# Variants of a nanobody against Ycf3

The target is photosystem I assembly protein Ycf3 from Cyanidium caldarium.

Target sequence: MPRSQKNDNFIDKTFSIIADLIVKILPTNKESKEAFYYYKDGMAAQSEGEYAEALACYYQALKIEKDPMDKSFILYNIGLIQASNGQHARALEYYHESLKFNPNLVQALNNIAVIYHYYGNKLFEQSKLQEAKLMFDKASNYWRKAIKLAPYNYIEAQNWLKITGRITEDIML

Starting nanobody, numbered sequentially along the chain: EVQLVESGGGLVQPGRSLTLSCAASGFTSDTSMMGWYRQAPGKQRELVALIDNVVTNYADSVKGRFTISRDNAKNSIYLQMNSLRPEDTALYYCAKDRVIWENDEPRVTLYWGQGTQVTVSS

Co-folded model of the target and the binder:
């Protein structure tokens, strides 16, 4: 579900390549069903902008949940809330934790890259060229993996990689 | 403070293998990226391979021949170099980044080791 609001979150301002993840979890036991209801309530609160309530629900779901894939989706959604609150360092921590459970979650890979790219631009505008390059290099690495996994997505990222000379032979144009 | 110590370089014949090691001390973070760079005489330093917990990338010139790996318990990374060629001759550096966030503003530092020489010659 897209967020449409006036805030200072640069992700909404600079790249329109972040998508909310809608996760279908099909619980198979009582504990999975309980975690799923917290997860569902968390998503509902998140979509309404009730971030404190969403986080409380997600932490309860995470406490109960045993499945690595479902853990990864919960952690990813927590990361989205942190990013929406301008807590980009915290968002990165949650996205990375999500990737520990699911290394191929392309939405987390993309969102990490978007954050690094945004700050690469900020550092570049401050004439901190070495630091900007390091941030752009980090963004490139995460986008390469996201594009390899989802080659028909992230067209803006693919174009940026191309024009900055960061394309490699293992990703498509 | 972050310190990086490389080892495993040497003189080898073309077609042979070497394993480089880099032990890191000091700062550790899941968001840090570590990697190997190399610099041949008279050339610019170039990326060889990068690794963090989820991303592994290689320069096109080494893809399929070199493998980067990480041992989190030893805070170390490794570069397995197979099918070595004379053009792989270089001083190999371990590198590690660090991103510090203050008031939603990052400061980025790249730390380097002293380097370990790899020479591929008959």
């Amino acid at each position: 579900m897209p967020r449409s609001q006036k805030n200072d979150n640069f992700i909404d301002k600079t790249f329109s390549i972040i998508a909310d993840l809608i996760v279908k979890i099909l619980p198979t036991n009582k504990e999975s069903k309980e975690a799923f209801y917290y997860y569902k309530d968390g998503m509902a609160a998140q979509s309404e902008g009730e971030y404190a309530e969403a986080l409380a629900c997600y932490y309860q779901a995470l406490k109960i949940e045993k499945d690595p894939m479902d853990k990864s989706f919960i952690l990813y959604n927590i990361g989205l809330i942190q990013a929406s609150n301008g807590q980009h360092a915290r968002a990165l921590e949650y996205y990375h934790e999500s990737l520990k459970f699911n290394p191929n979650l392309v939405q987390a890979l993309n969102n990490i890259a978007v954050i690094y790219h945004y700050y690469g631009n900020k550092l570049f505008e401050q004439s901190k060229l070495q630091e900007a390059k390091l941030m752009f290099d980090k963004a490139s690495n995460y986008w390469r993996k996201a594009i390899k996994l989802a080659p028909y997505n992230y067209i803006e990222a693919q174009n940026w990689l191309k024009i900055t000379g960061r394309i490699t032979e293992d990703i498509m144009l | 403070e972050v310190q990086l110590v490389e080892s495993g370089g040497g003189l080898v014949q073309p077609g042979r293998s070497l394993t480089l090691s880099c032990a890191a001390s000091g700062f550790t973070s899941d968001t840090s990226m570590m990697g190997w760079y190399r610099q041949a005489p008279g050339k610019q330093r170039e990326l060889v391979a990068l690794i963090d917990n989820v991303v592994t990338n290689y320069a096109d010139s080494v893809k399929g021949r070199f493998t980067i790996s990480r041992d989190n318990a030893k805070n170390s990374i490794y570069l397995q170099m197979n099918s070595l060629r004379p053009e792989d001759t270089a001083l190999y550096y371990c590198a590690k980044d660090r991103v510090i966030w203050e008031n939603d503003e990052p400061r980025v530092t790249l730390y380097w080791g002293q380097g370990t020489q790899v020479t591929v010659s008959s």

All structures and outcomes here are computed rather than measured, so real binding may differ.

1. The first design makes the changes V54D, V55K, N57T and D104F in the starting nanobody. The first three positions, in CDR2, cover target L99, N141 and Y142, while D104 in CDR3 makes a backbone hydrogen bond with target Y119. The predicted effect is strongly negative. No reliable binding pose emerges, so contacts cannot show which change matters, and the start remains the current lead.

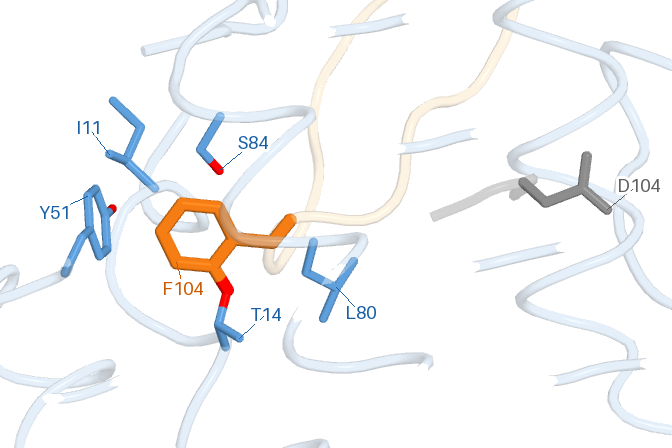
D104F near target Y51, L80 and S84, with the old binder laid onto the new pose, the old side chain gray, the new one orange and target residues blue. The close-ups each come from a single predicted structure, whose polar contacts are dashed; a bond that most other predictions lack is treated as absent in the text.

2. N57D puts a charge on a CDR2 residue that touches and hydrogen-bonds to target N141. The predicted effect is neutral. The aspartate forms a salt bridge with target R144 but also lies near target D170, so attraction and repulsion may cancel.

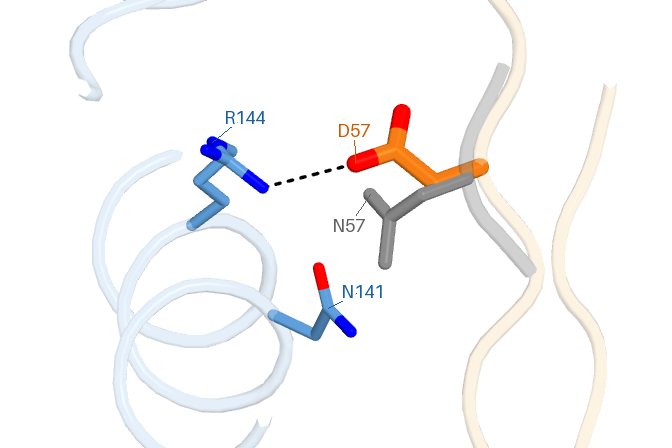
N57D with target N141 and R144.

3. V55L lengthens a CDR2 side chain resting on target N141 and Y142. The prediction hardly moves. Leucine touches the same residues, suggesting that the extra carbon fits but adds little.

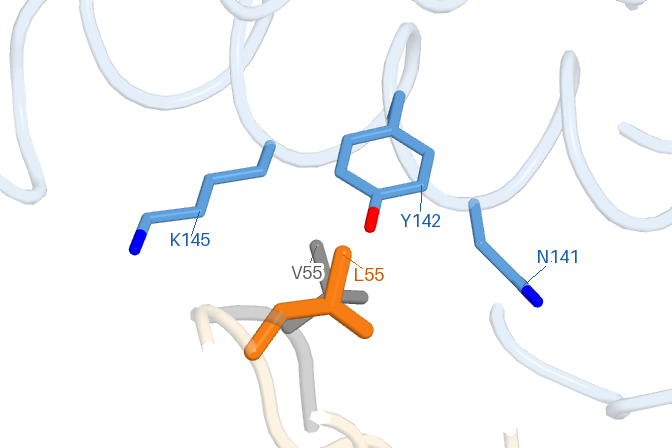
V55L with target N141, Y142 and K145.

4. This design combines L50S and N53F in CDR2 with D104Y and V108K in CDR3. Binder L50 and N53 only graze the target, D104 bonds to target Y119, and V108 lies against target E131, L134 and M135. A large negative effect is predicted, with no dependable pose. Lysine may suit that largely nonpolar patch poorly, but it is not tested alone.

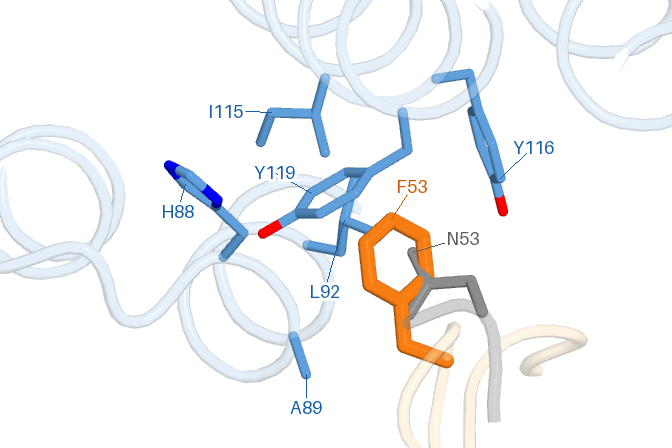
N53F near target H88, L92 and Y119, with the old binder laid onto the new pose.

5. V54D now comes alone. The valine contacts target L99 and Y142 and has a backbone hydrogen bond with target K145. Here the predicted effect is negative. Aspartate finds no stable partner, the nanobody shifts, and binder D30 loses its salt bridge to target K100. The likely cost is placing a charge, which prefers water, against a hydrophobic surface.

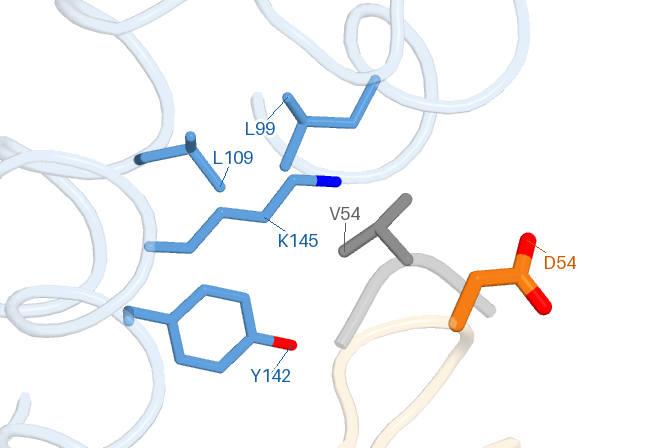
V54D with target L99, L109, Y142 and K145.

6. T31D in CDR1 joins V99M, D104H and P106Y in CDR3. On the target, the old residues contact H96, M135, Y119, and both Y119 and M135, respectively. The predicted effect is sharply negative. In a shifted pose, binder M99 spreads over target Y116, Y119 and M135, and binder Y106 reaches target H88 and A89. However, binder H104 has no lasting contact and binder V54 leaves target L99. The bulkier residues may gain local contacts at the expense of the overall fit.

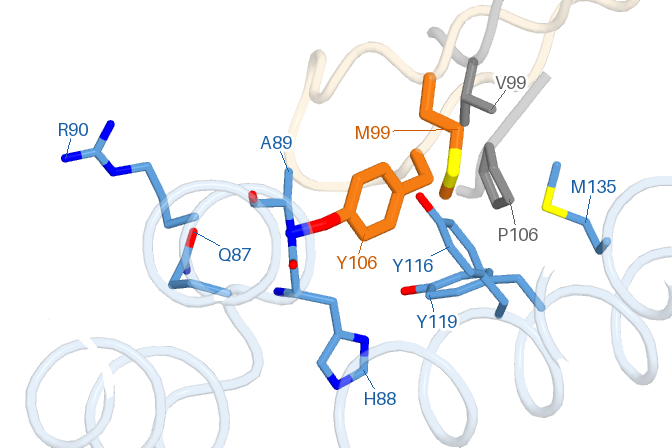
P106Y and V99M with target H88, A89, Y116, Y119 and M135.

7. N53Y enlarges a CDR2 residue that skims target H96, K100 and Y142, and L110E replaces a CDR3 leucine touching target L134. Together they are neutral in the prediction. The tyrosine lies along target H96, L99 and K100 and bonds to the backbone there, while the glutamate still touches L134. Lost CDR1 contacts, including the salt bridge from binder D30, may offset the gain.

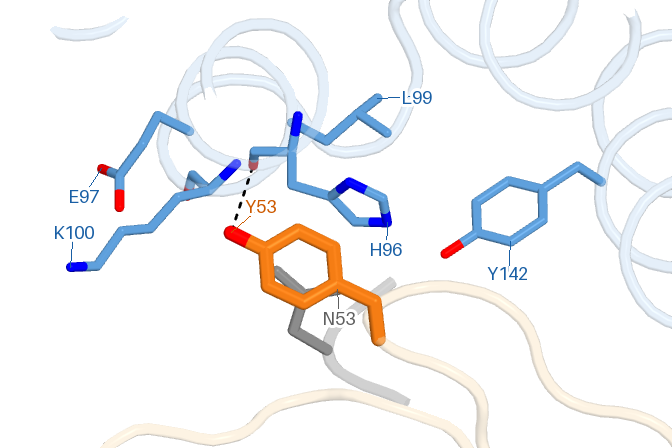
N53Y with target H96, L99 and K100.

8. Next come D52L, V55R, E102D and T109I. In CDR2, D52 hydrogen-bonds to target Y142 and V55 touches target N141 and Y142, while neither CDR3 residue has a consistent partner. The predicted effect is heavily negative, and the nanobody cannot be placed with confidence. The CDR2 changes are the likelier cause, since they alter existing contacts and leucine's side chain cannot hydrogen-bond.

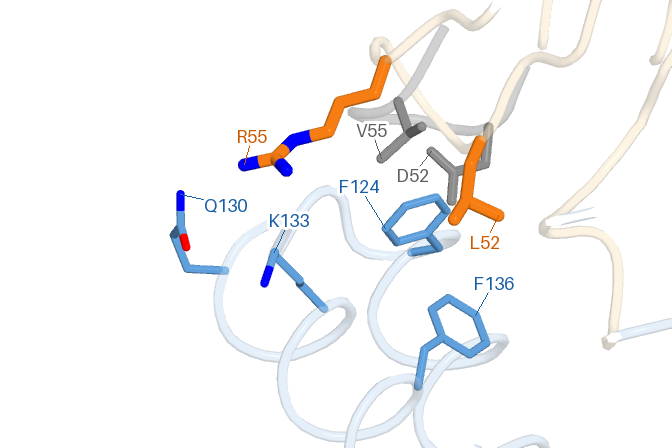
D52L and V55R near target F124, Q130, K133 and F136, with the old binder laid onto the new pose.

9. M33Q alters a CDR1 residue lying against target N141, and N103D alters a CDR3 residue with no regular contact. The predicted effect is slightly positive, and this design becomes the current lead. Binder Q33 touches target K138, binder D52 gains a salt bridge to that lysine, and binder D103 stays free. Better polar pairing around the lysine may explain the gain, though neither change is isolated.

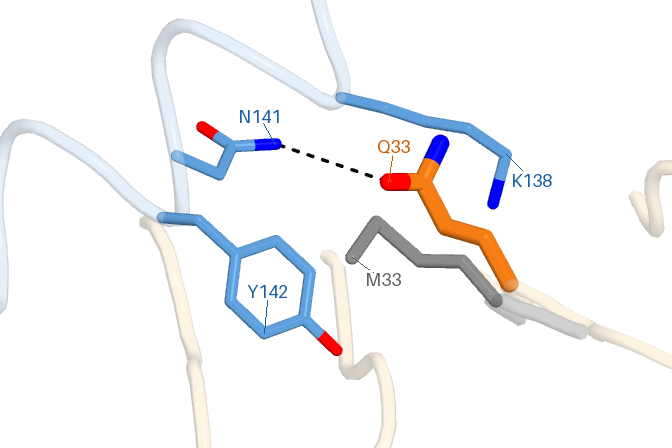
M33Q with target K138, N141 and Y142.

10. V54L and D104V are made together. In the current lead, V54 sits against target L99 and P103, and D104 keeps its backbone bond with target Y119. The result is a strongly negative predicted effect, without a trustworthy pose. Leucine could crowd its site, or valine could distort CDR3, but there are no contacts to decide between these ideas.

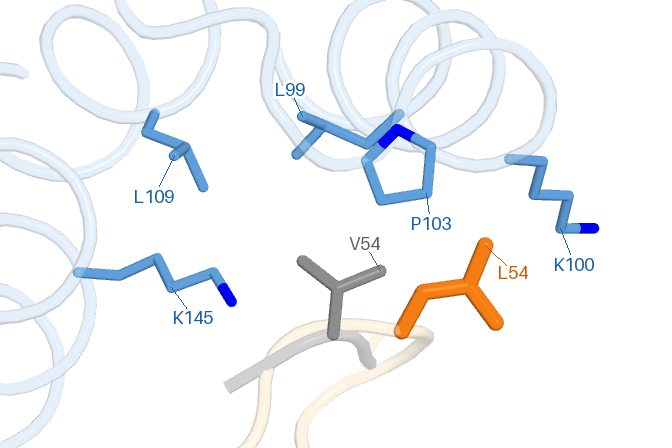
V54L with target L99, P103 and K145.

11. V55Y and V108N replace valines that touch target N141, Y142 and K145, and target E131, L134 and M135, respectively. Their predicted effect is negative. The pose moves, the tyrosine loses K145, the asparagine keeps only L134, and binder D52 gives up its salt bridge. Added bulk in CDR2 and lost hydrophobic contact in CDR3 could each contribute.

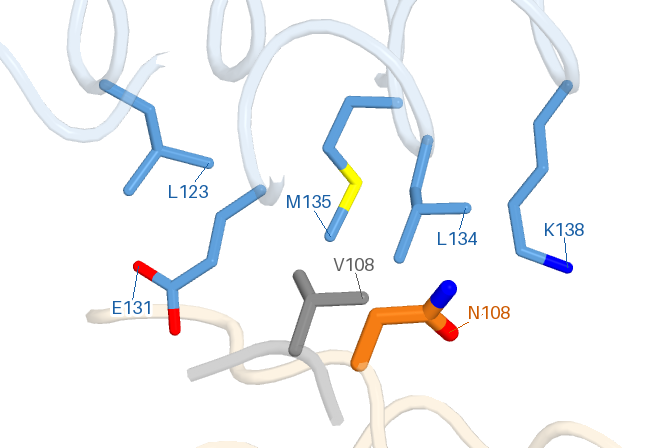
V108N with target E131, L134 and M135.

12. This design carries Q33Y, N53M, V55N and W101I. The first three old residues meet target K138, H96 and the Y142 region, respectively, while W101 in CDR3 covers target A89, L92, Y119 and M135. The prediction is about unchanged. In an altered pose, the methionine contacts target H96, L99 and K100, and the asparagine bonds to target N141 and D170. The tyrosine makes little contact and the isoleucine keeps only A89 and Y119, so gains and losses seem to balance.

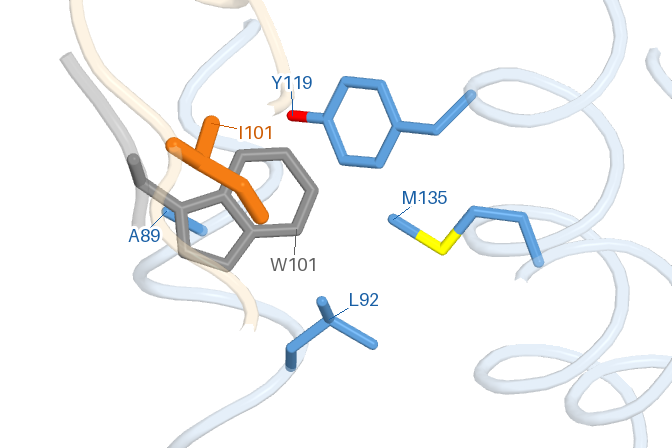
W101I with target A89, L92, Y119 and M135.

13. W101L alone shrinks the side chain covering target A89, L92, Y119 and M135. A positive predicted effect makes this the current lead. Leucine retains all but M135. Binder D103 and D104 gain backbone hydrogen bonds with target K122 and Q126, while binder E105 loses its salt bridge to K122. In this setting, leucine may let the loop settle differently while still covering the hydrophobic patch.

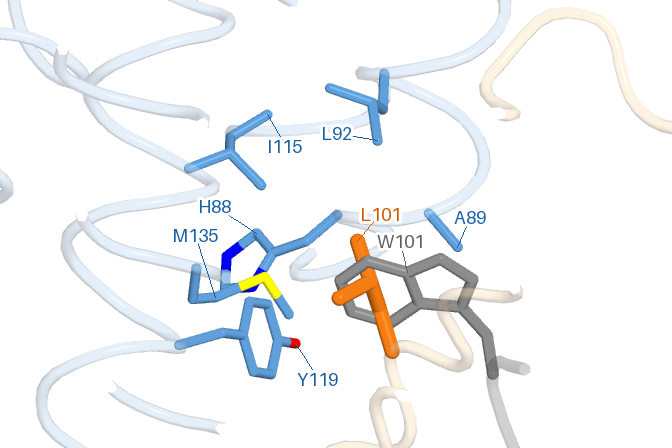
W101L with target A89, L92, Y119 and M135.

14. N53S shortens a CDR2 residue that now touches and hydrogen-bonds to target H96. The predicted effect is negligible. Serine keeps the hydrogen bond, which may be why little is lost.

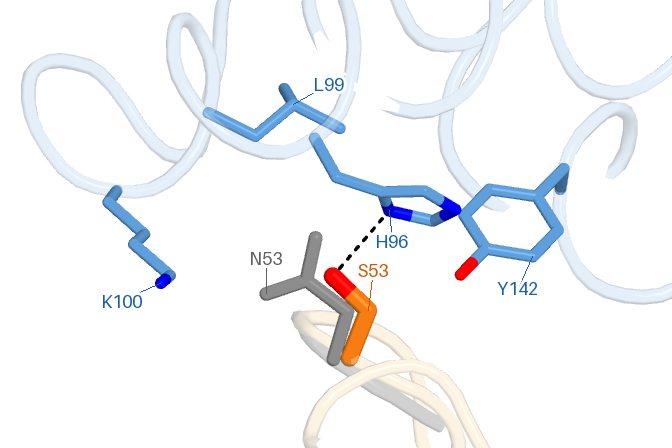
N53S with target H96, L99 and K100.

15. T31S trims a CDR1 residue touching target H96, and L101I reshapes the one on target A89, L92 and Y119. The pair has a neutral predicted effect. Serine loses H96 and isoleucine loses L92, but new contacts from binder Q33 and L50 to target N141 may compensate.

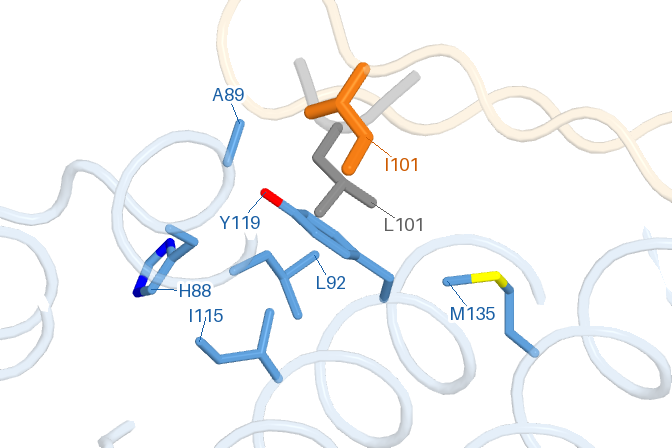
L101I with target A89, L92 and Y119.

16. D30S, N53H, L101W and R107T span all three loops. Binder D30 pairs with target K100, N53 bonds to target H96, L101 covers the patch around target L92, and R107 sits near the like charge of target K128. Little net effect is predicted. Serine hydrogen-bonds to K100, histidine keeps H96 and adds target L99, and tryptophan regains target M135. These may be offset by the loss of salt bridges from binder positions 30 and 52.

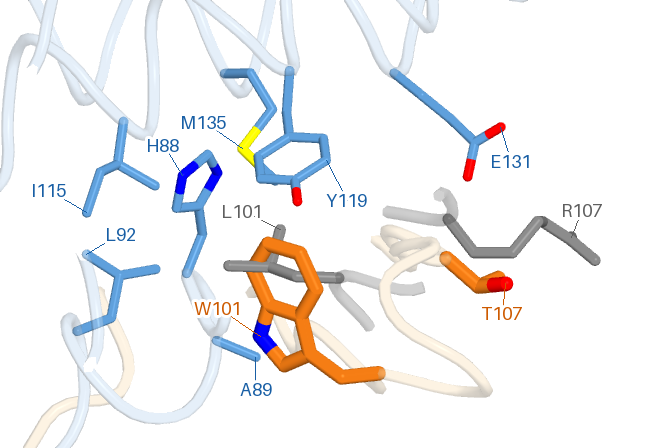
L101W and R107T with target A89, L92, Y119, E131 and M135.

17. D52E, V99I, L101W and D104N are applied to the lead from design 13. There, D52 engages target K138 and Y142, V99 touches target M135 and K138, L101 covers target A89, L92 and Y119, and D104 has a backbone bond with target Q126. The predicted effect is positive, and all four changes are kept. Binder E52 retains its partners and adds a hydrogen bond to target Y116, plausibly through its longer reach. The isoleucine and tryptophan touch the same residues as their predecessors. Binder N104 bonds to target G86 and Y119, and binder E105 recovers its salt bridge to target K122. No single change can take the credit.

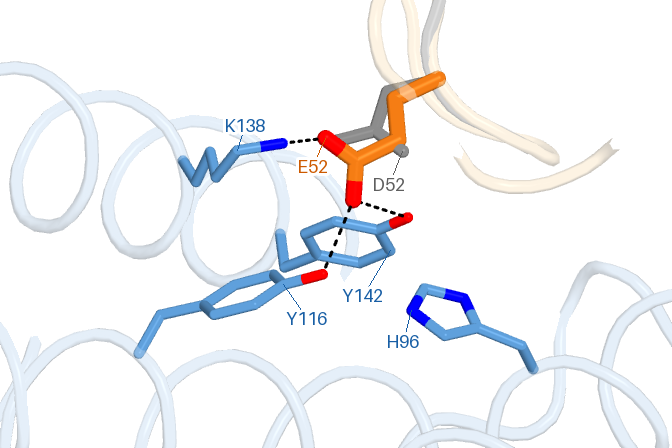
D52E with target H96, Y116, K138 and Y142.

Design 17 is the best overall, with a confidently modelled interface and predicted binding far better than that of the start. It carries M33Q, D52E, V99I, N103D and D104N, with tryptophan back at position 101.

Final sequence: EVQLVESGGGLVQPGRSLTLSCAASGFTSDTSQMGWYRQAPGKQRELVALIENVVTNYADSVKGRFTISRDNAKNSIYLQMNSLRPEDTALYYCAKDRIIWEDNEPRVTLYWGQGTQVTVSS

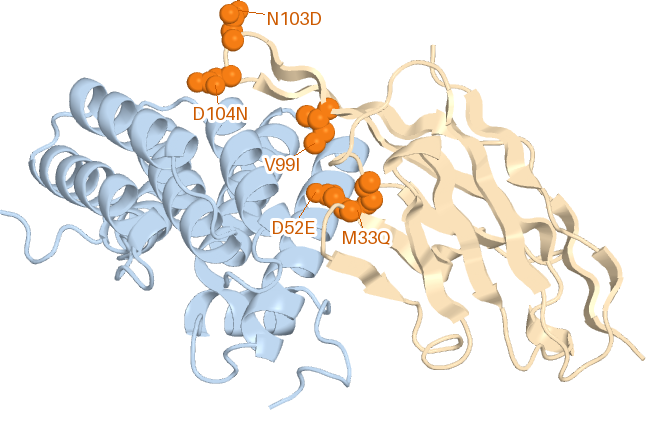
The final complex, with the target pale blue, the binder pale orange and side chains that differ from the start as orange spheres.

The predictions favor a binder that offers acidic side chains to the target's lysines. Binder E52 and D97 pair with target K138, D30 with target K100, and E105 with target K122. Glutamate at binder position 52 also reaches target Y116 and Y142.

Around these pairs, they favor hydrophobic contact. That means valine at binder position 54 against target L99 and P103, and valine or leucine at 55 against target Y142. In CDR3, it means leucine or tryptophan at 101 against target A89, L92 and Y119, with leucine ahead in the only direct comparison. Binder I99, P106 and V108 gather around target M135. Polar residues suit binder positions 33 and 104, while position 53 accepts varied side chains.

The clearest thing to avoid is aspartate at binder position 54. The predictions also disfavor designs with leucine at 52, basic or aromatic residues at 55, aromatic residues or valine at 104, and lysine or asparagine at 108, although each of these appears only alongside other changes. New contacts that come with a shifted pose bring no predicted gain in this series.